Interviewer: The target is a histidine kinase from Pseudomonadota, possibly a single domain of it, with this sequence: MTIARPVATAVAALLMIAPAFAKNFAVPTKNPAVTITVPNDWKTQAIGYGYSARPQDESVFFSVEFADARNIDKMMATNDAWMKENKIKKVEPIKADAPLNGIPATVFQYRTTDENGPTKVDFILLPAGENRVIMLTVWGSDEEREAHGNELDAIFGSIKSIN

The starting binder is this antibody Fv: VH: EVQLVQSGAEVKKPGESLKISCKGSGYKFTSSRIGWVRQMPGKGLEWMGIIFLYDSDIRYSPSFQGQVTISADKSITTAYLQWSSLKASDTAMYYCARIYNKKVPIEADLWGQGTLVTVSS VL: DIVMTQTPLSSPVTLGQPASISCRSSQSLLGYRWGNYLSWLQQRPGQPPRLLIYEAYYRASGVPDRFSGSGAGTDFTLKISRVEAEDVGVYYCMQTRQLPYTFGGGTKVEIK

Predicted complex (target, then binder):
Amino acid sequence: MTIARPVATAVAALLMIAPAFAKNFAVPTKNPAVTITVPNDWKTQAIGYGYSARPQDESVFFSVEFADARNIDKMMATNDAWMKENKIKKVEPIKADAPLNGIPATVFQYRTTDENGPTKVDFILLPAGENRVIMLTVWGSDEEREAHGNELDAIFGSIKSIN
Amino acid sequence: EVQLVQSGAEVKKPGESLKISCKGSGYKFTSSRIGWVRQMPGKGLEWMGIIFLYDSDIRYSPSFQGQVTISADKSITTAYLQWSSLKASDTAMYYCARIYNKKVPIEADLWGQGTLVTVSS
Amino acid sequence: DIVMTQTPLSSPVTLGQPASISCRSSQSLLGYRWGNYLSWLQQRPGQPPRLLIYEAYYRASGVPDRFSGSGAGTDFTLKISRVEAEDVGVYYCMQTRQLPYTFGGGTKVEIK
């Protein structure tokens, strides 16, 4: 997925694009497969297999995690438990393959509801070499994601494979 | 302004019924949960139960199951706690709290002012 | 039910000195892809409870930075770096990992 902003092709491209500070993470921490950069003012937390991040208004959830590729069924069962924990109604996802920064990715997209009404959950699987998979999770409605669009574009555009 | 406003203090006799209210305003009421908390005089906080306003699911703490009824009227953004027959041991301060408003872990981020219920002969 | 054990019961503190309150849960409060479902509440005399800390670490809006939370899993701590007169009251930990939600027994902070 390309995150470039084509609108800024002229002198307006001089407008400050980069944030003053950002947080950079290697996932996993030991023998990393990817790096990712998150805006400094987002709330971040270490979780079992990676990191989670949310903007200050907490309207969107993002996470990056690693797992053994041979345990994909267990990973998907954990995703079901996570959706249930957050009162996200289970529906049949749309599966699609699309590149993310030139990295082959498989996306499972759920258009469903949470306690706030209509929402969307994406689980994005990236190959990570060495029998590993990187999974990205994005939770937020179309409107909520649009409100943080520049930040989300920057996060996705920052994802780099180490291998 | 985002707030929970509870009904006023009540003085009752044993055996009487009572329904107290908690009105939410300034936010999307149905995107939240309302919990009820008892505080007996000089004591700590006790969880009584919760209503999930989106789907009207109600869950009671075991010690309050069958002792009270939790309900809501979404059209007037109001949750209720009621007793069919009050006991003197029901004398306490009762709080409502809003739980879950955004993509955060479940937290009680907003509290009503409390409703003092006094049950005496 | 998850049992929340809070210590000390009372914490008399000299103005300007630190206070530390401990909370232990009978089960892990760590969520799937979330932090810990642990909140700290403050109840000043004659007032309703007020959220201070959520997810064990984050200060709620308007809470001074002298309040901090730490811990994970089953062991959590609330610290007040320099106690002020307005900090007098009872502090509760609360778990929201699973229903029924439960509170610690409370810690009374008072000026000695």

Where do they meet?

Designer: The antibody covers a face of the target's strands, including Arg54, Phe61, Glu65 and Trp139. Beside it lie a helix bearing Asn79, Trp82, Glu85 and Asn86, and loops bearing Glu58, Lys87, Glu115 and Asn116. Nothing here is measured: the structures and all effects on binding are a model's predictions.

Antibody residues carry HC or LC for the heavy or light chain, each numbered sequentially, and unmarked residues are the target's. Each step is compared with the template, the best design so far.

Interviewer: The first substitution is LC arginine 33 to valine, in CDR-L1. What happens?

Designer: Predicted affinity decreases sharply. LC Arg33 forms a salt bridge with the target's Glu65, hydrogen-bonds to Asn79, and rests against Ile47 and Trp82. Valine is short and uncharged, so it probably cannot replace those polar contacts, though the variant has no reliable modelled position to confirm that.

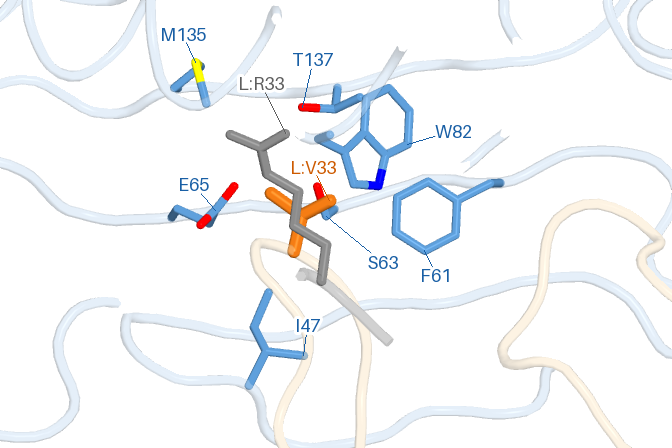
LC arginine 33 to valine, with the old side chain gray, the new one orange, and target residues including Ile47, Glu65 and Trp82 blue. Dashes in these pictures mark polar contacts in a single prediction; the text goes by what most predictions agree on, which may be fewer bonds.

Interviewer: What about LC arginine 33 to phenylalanine?

Designer: By the model, that variant is far less likely to bind. Its placement is uncertain. A ring might suit Ile47 and Trp82, but it offers Glu65 no opposite charge and Asn79 no ordinary hydrogen bond.

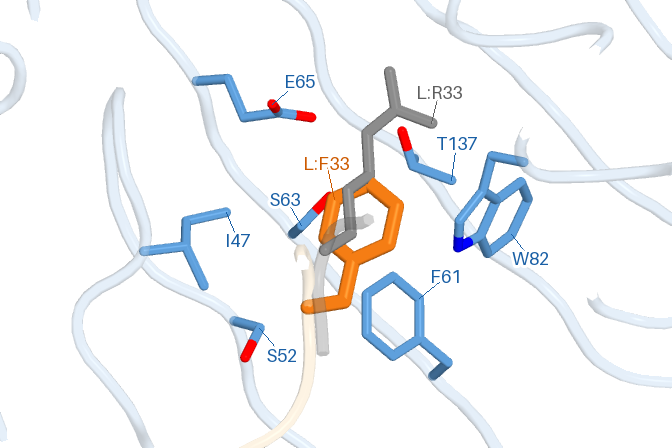
LC arginine 33 to phenylalanine, near target Ile47, Phe61, Glu65 and Trp82.

Interviewer: And LC arginine 33 to tyrosine?

Designer: It is computed to be strongly unfavorable. There is no dependable structure to inspect, but adding a hydroxyl to the ring apparently does not make up for arginine's charge and flexible reach.

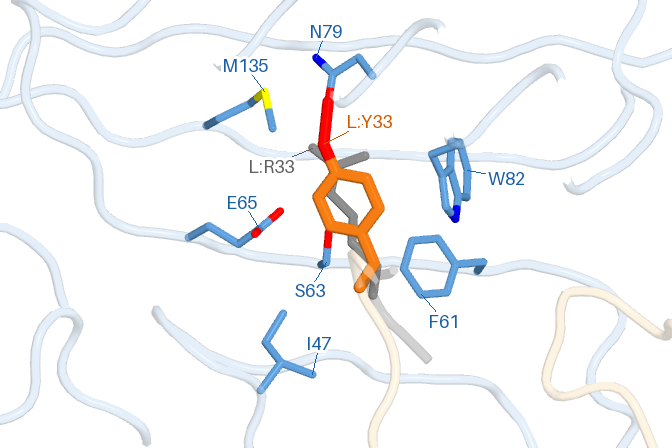
LC arginine 33 to tyrosine, near target Glu65, Asn79 and Trp82.

Interviewer: In CDR-L2, how does LC tyrosine 58 to glutamine fare?

Designer: Predicted affinity is about the same, so the template stays. The tyrosine hydrogen-bonds to the backbone of Thr44, whereas glutamine only grazes Arg54. Meanwhile HC Val104 gains contact with Arg54. Either the lost bond is worth little or the new packing offsets it.

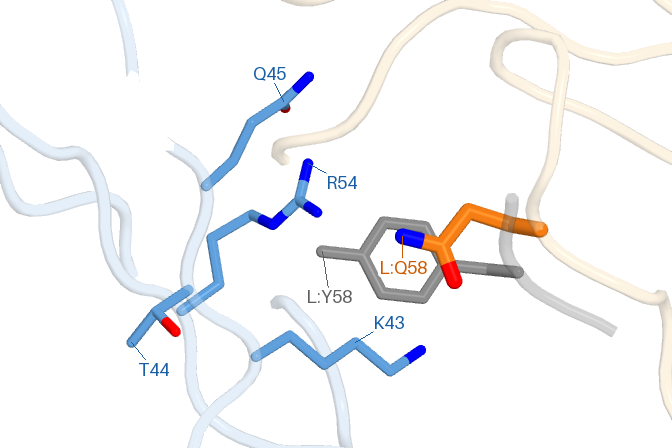
LC tyrosine 58 to glutamine, with target Lys43, Thr44, Gln45 and Arg54.

Interviewer: What does HC tyrosine 54 to phenylalanine do, in CDR-H2?

Designer: The modelled interaction is essentially unchanged, and the substitution is not kept. Tyrosine lies against Glu115 and Gly117, and phenylalanine retains the Glu115 contact. Elsewhere, LC Tyr37 stops packing against Glu85. The hydroxyl seems to contribute little in this template.

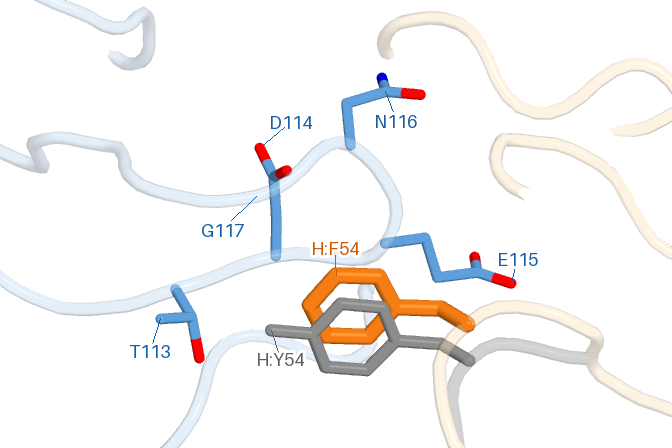
HC tyrosine 54 to phenylalanine, beside the target stretch from Thr113 to Gly117.

Interviewer: The next step is LC arginine 33 to threonine.

Designer: The modelled interaction gets much weaker, and the complex cannot be placed with confidence. Threonine can hydrogen-bond, but it is neutral and probably too short to reach Glu65 and Asn79 as arginine does.

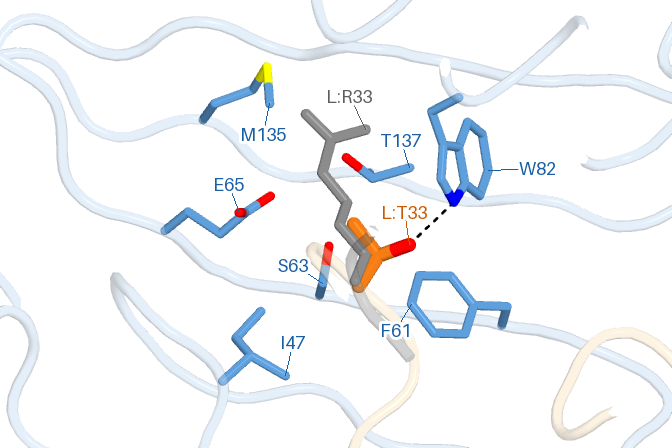
LC arginine 33 to threonine, near target Phe61, Ser63, Glu65 and Trp82.

Interviewer: In the same loop, what comes of LC glycine 31 to tyrosine?

Designer: Predicted affinity decreases. The glycine only brushes Glu85, and the variant has no trustworthy pose, so the contacts do not explain the result. A large ring may crowd the target's helix, or the loop may need glycine's backbone freedom.

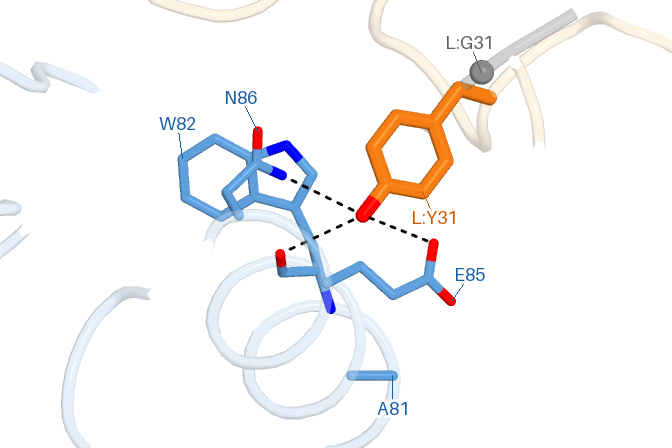
LC glycine 31 to tyrosine, with target Ala81, Trp82, Glu85 and Asn86.

Interviewer: And LC arginine 33 to isoleucine?

Designer: That is computed to be highly unfavorable, leaving the starting design as the template. The new contacts are uncertain. Isoleucine could in principle offer hydrophobic packing, but its side chain has nothing for Glu65 or Asn79.

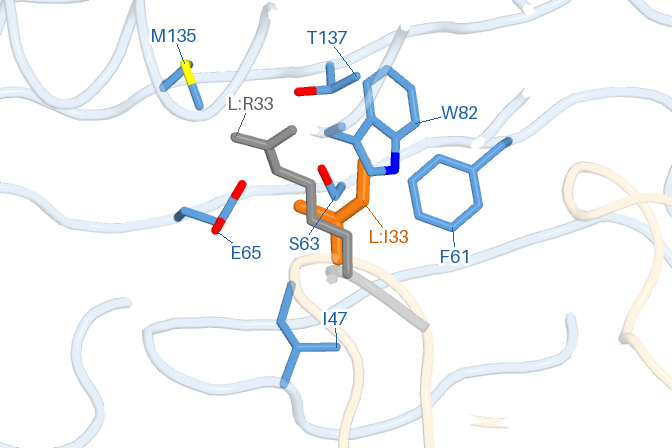
LC arginine 33 to isoleucine, near target Ile47, Glu65, Trp82 and Met135.

Interviewer: In CDR-H3, what follows from HC proline 105 to serine?

Designer: Predicted affinity increases, and this variant becomes the template. Proline hardly reaches Arg54, while serine hydrogen-bonds to it. Other contacts shift as well: HC Lys102 meets Ser59 and LC Trp34 meets Ser52, while LC Tyr32 loses its packing against Ala81 and Glu85, and LC Tyr37 its hydrogen bond to Glu85. The gain may come from the new bond, from freeing a backbone that proline constrains, or from both.

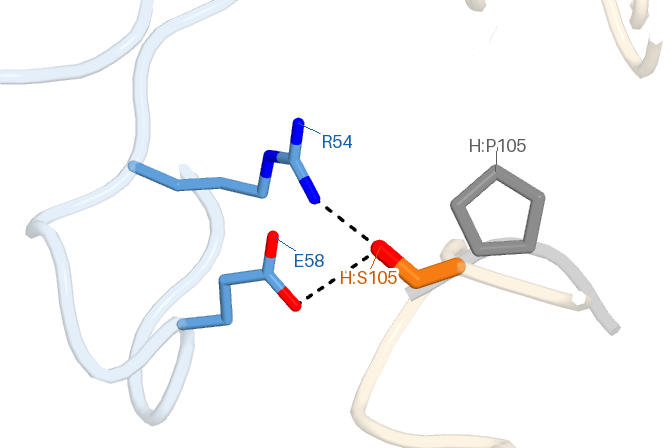
HC proline 105 to serine, with target Arg54 and Glu58.

Interviewer: On that template, what about LC arginine 33 to proline?

Designer: The model makes it far less likely to bind. Here arginine lies against Phe61 and Trp82 and still holds Glu65 and Asn79. Proline cannot supply those polar contacts and may also distort the loop, although its position is too uncertain to tell.

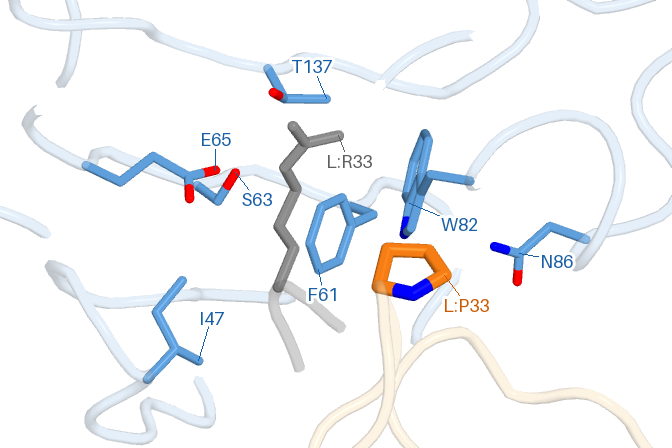
LC arginine 33 to proline, laid onto the earlier design's pose, near target Phe61, Glu65 and Trp82.

Interviewer: Back in CDR-H3, how does HC glutamate 107 to lysine turn out?

Designer: The modelled interaction gets stronger. Glutamate sits close to the target's Glu58, negative beside negative, and lysine forms a salt bridge there instead. Turning repulsion into attraction is the likely reason. HC Asn101 also gains a hydrogen bond from its backbone to Asn116, while HC Lys103 loses its bond to the Ser59 backbone and its contact with Phe61. HC Lys107 joins HC Ser105 in the template.

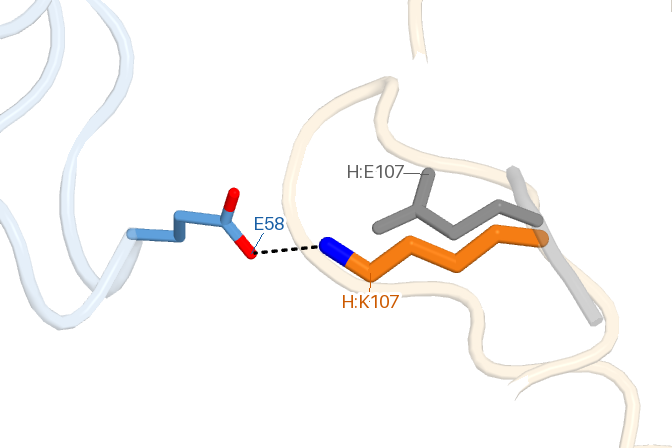
HC glutamate 107 to lysine, with target Glu58.

Interviewer: What is the effect of HC asparagine 101 to glutamine, in that same loop?

Designer: It is computed to be favorable and is carried forward too. Asparagine packs against Glu115 and hydrogen-bonds to it. Glutamine, one methylene longer, bonds instead to Asn86 on the helix and keeps the backbone bond to Asn116.

Around it, HC Tyr54 gains a hydrogen bond to Thr113, HC Lys102 gains one to the Asp57 backbone, and HC Tyr100 replaces HC Ser31 in packing against Asn116. HC Tyr100 loses its bond to Glu58, and HC Lys103 its salt bridge with Asp114. The extra reach plausibly helps, but so may this wider rearrangement.

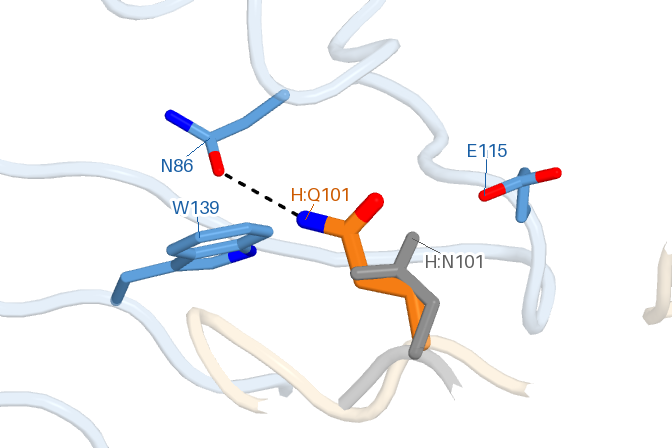
HC asparagine 101 to glutamine, with target Asn86, Glu115 and Trp139.

Interviewer: With those substitutions in place, what does LC arginine 33 to proline do?

Designer: Predicted affinity decreases steeply, so arginine stays. This time the contacts can be read. Proline touches Phe61 and Trp82, but the Glu65 salt bridge, the Asn79 hydrogen bond, the Ile47 contact and a backbone bond to Ser52 are gone. Elsewhere, HC Tyr54 meets Asp114, HC Lys103 meets Phe61, and HC Tyr100 loses its packing against Asn116. This suggests that nonpolar contact alone is not enough in this pocket.

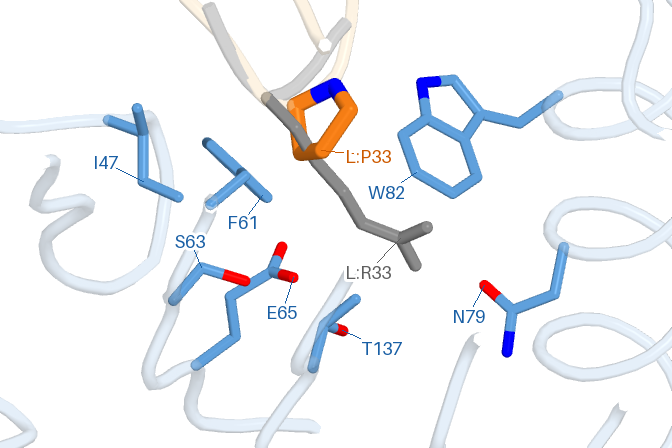
LC arginine 33 to proline, near target Phe61, Glu65, Asn79 and Trp82.

Interviewer: And LC tyrosine 58 to lysine?

Designer: The modelled interaction gets far weaker, and the template stands. The tyrosine now rests against Lys43, whereas lysine puts a positive charge near Arg54. HC Val104 also loses contact with Arg54, and packing against Asn116 passes from HC Tyr100 to HC Ser31. Since neutral glutamine is tolerated here, repulsion is a likelier cause than loss of the ring, though that comparison comes from an earlier template.

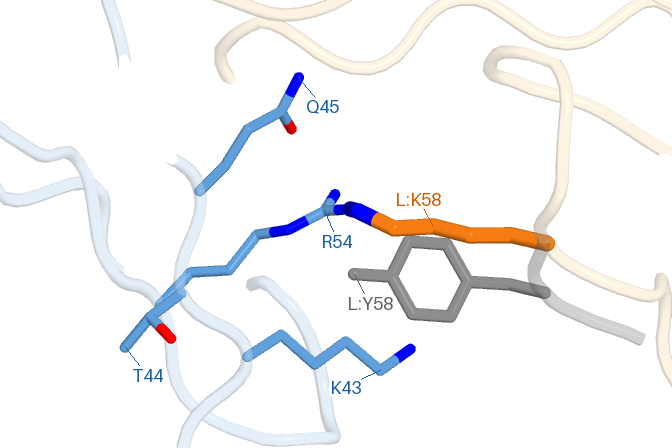
LC tyrosine 58 to lysine, with target Lys43, Thr44, Gln45 and Arg54.

Interviewer: Which design comes out best overall?

Designer: The one combining HC proline 105 to serine, HC glutamate 107 to lysine and HC asparagine 101 to glutamine. By the model, it is far more likely to bind than the start, and its interface is predicted with confidence. Its sequence is: VH: EVQLVQSGAEVKKPGESLKISCKGSGYKFTSSRIGWVRQMPGKGLEWMGIIFLYDSDIRYSPSFQGQVTISADKSITTAYLQWSSLKASDTAMYYCARIYQKKVSIKADLWGQGTLVTVSS VL: DIVMTQTPLSSPVTLGQPASISCRSSQSLLGYRWGNYLSWLQQRPGQPPRLLIYEAYYRASGVPDRFSGSGAGTDFTLKISRVEAEDVGVYYCMQTRQLPYTFGGGTKVEIK

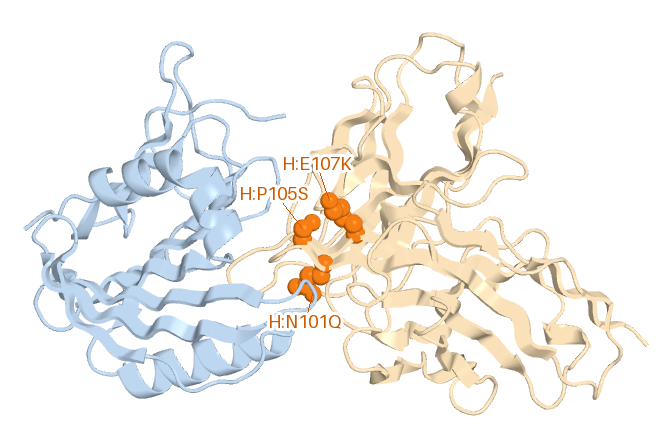
The whole final complex, with the target pale blue, the binder pale orange, and side chains that differ from the start as orange spheres.

Interviewer: So what does this target want from a binder?

Designer: The predictions most clearly favor arginine at LC 33, a long, positive side chain that pairs with Glu65 and bonds to Asn79 while lying against Ile47 and Trp82. In CDR-H3 they favor a positive charge at HC 107, facing Glu58, and an amide at HC 101 long enough to reach Asn86. They prefer serine to proline at HC 105, although its bond to Arg54 is not evident in the final complex, so loop freedom may matter there.

Further salt bridges, untested by substitution, join HC Arg33 to Glu115, HC Asp57 to Lys87, HC Lys103 to Glu144, LC Glu55 to Arg54, and LC Arg97 to Glu85. Aromatic packing comes from LC Tyr32 on the helix and LC Trp34 on the strands. Phenylalanine at HC 54 and glutamine at LC 58 are tolerated in the starting design, without predicted gain.

The predictions argue against aliphatic, aromatic, small polar or proline replacements for LC Arg33, and against a bulky ring in place of LC Gly31. They also call for matching charge locally: lysine suits HC 107, beside Glu58, and is best avoided at LC 58, beside Arg54.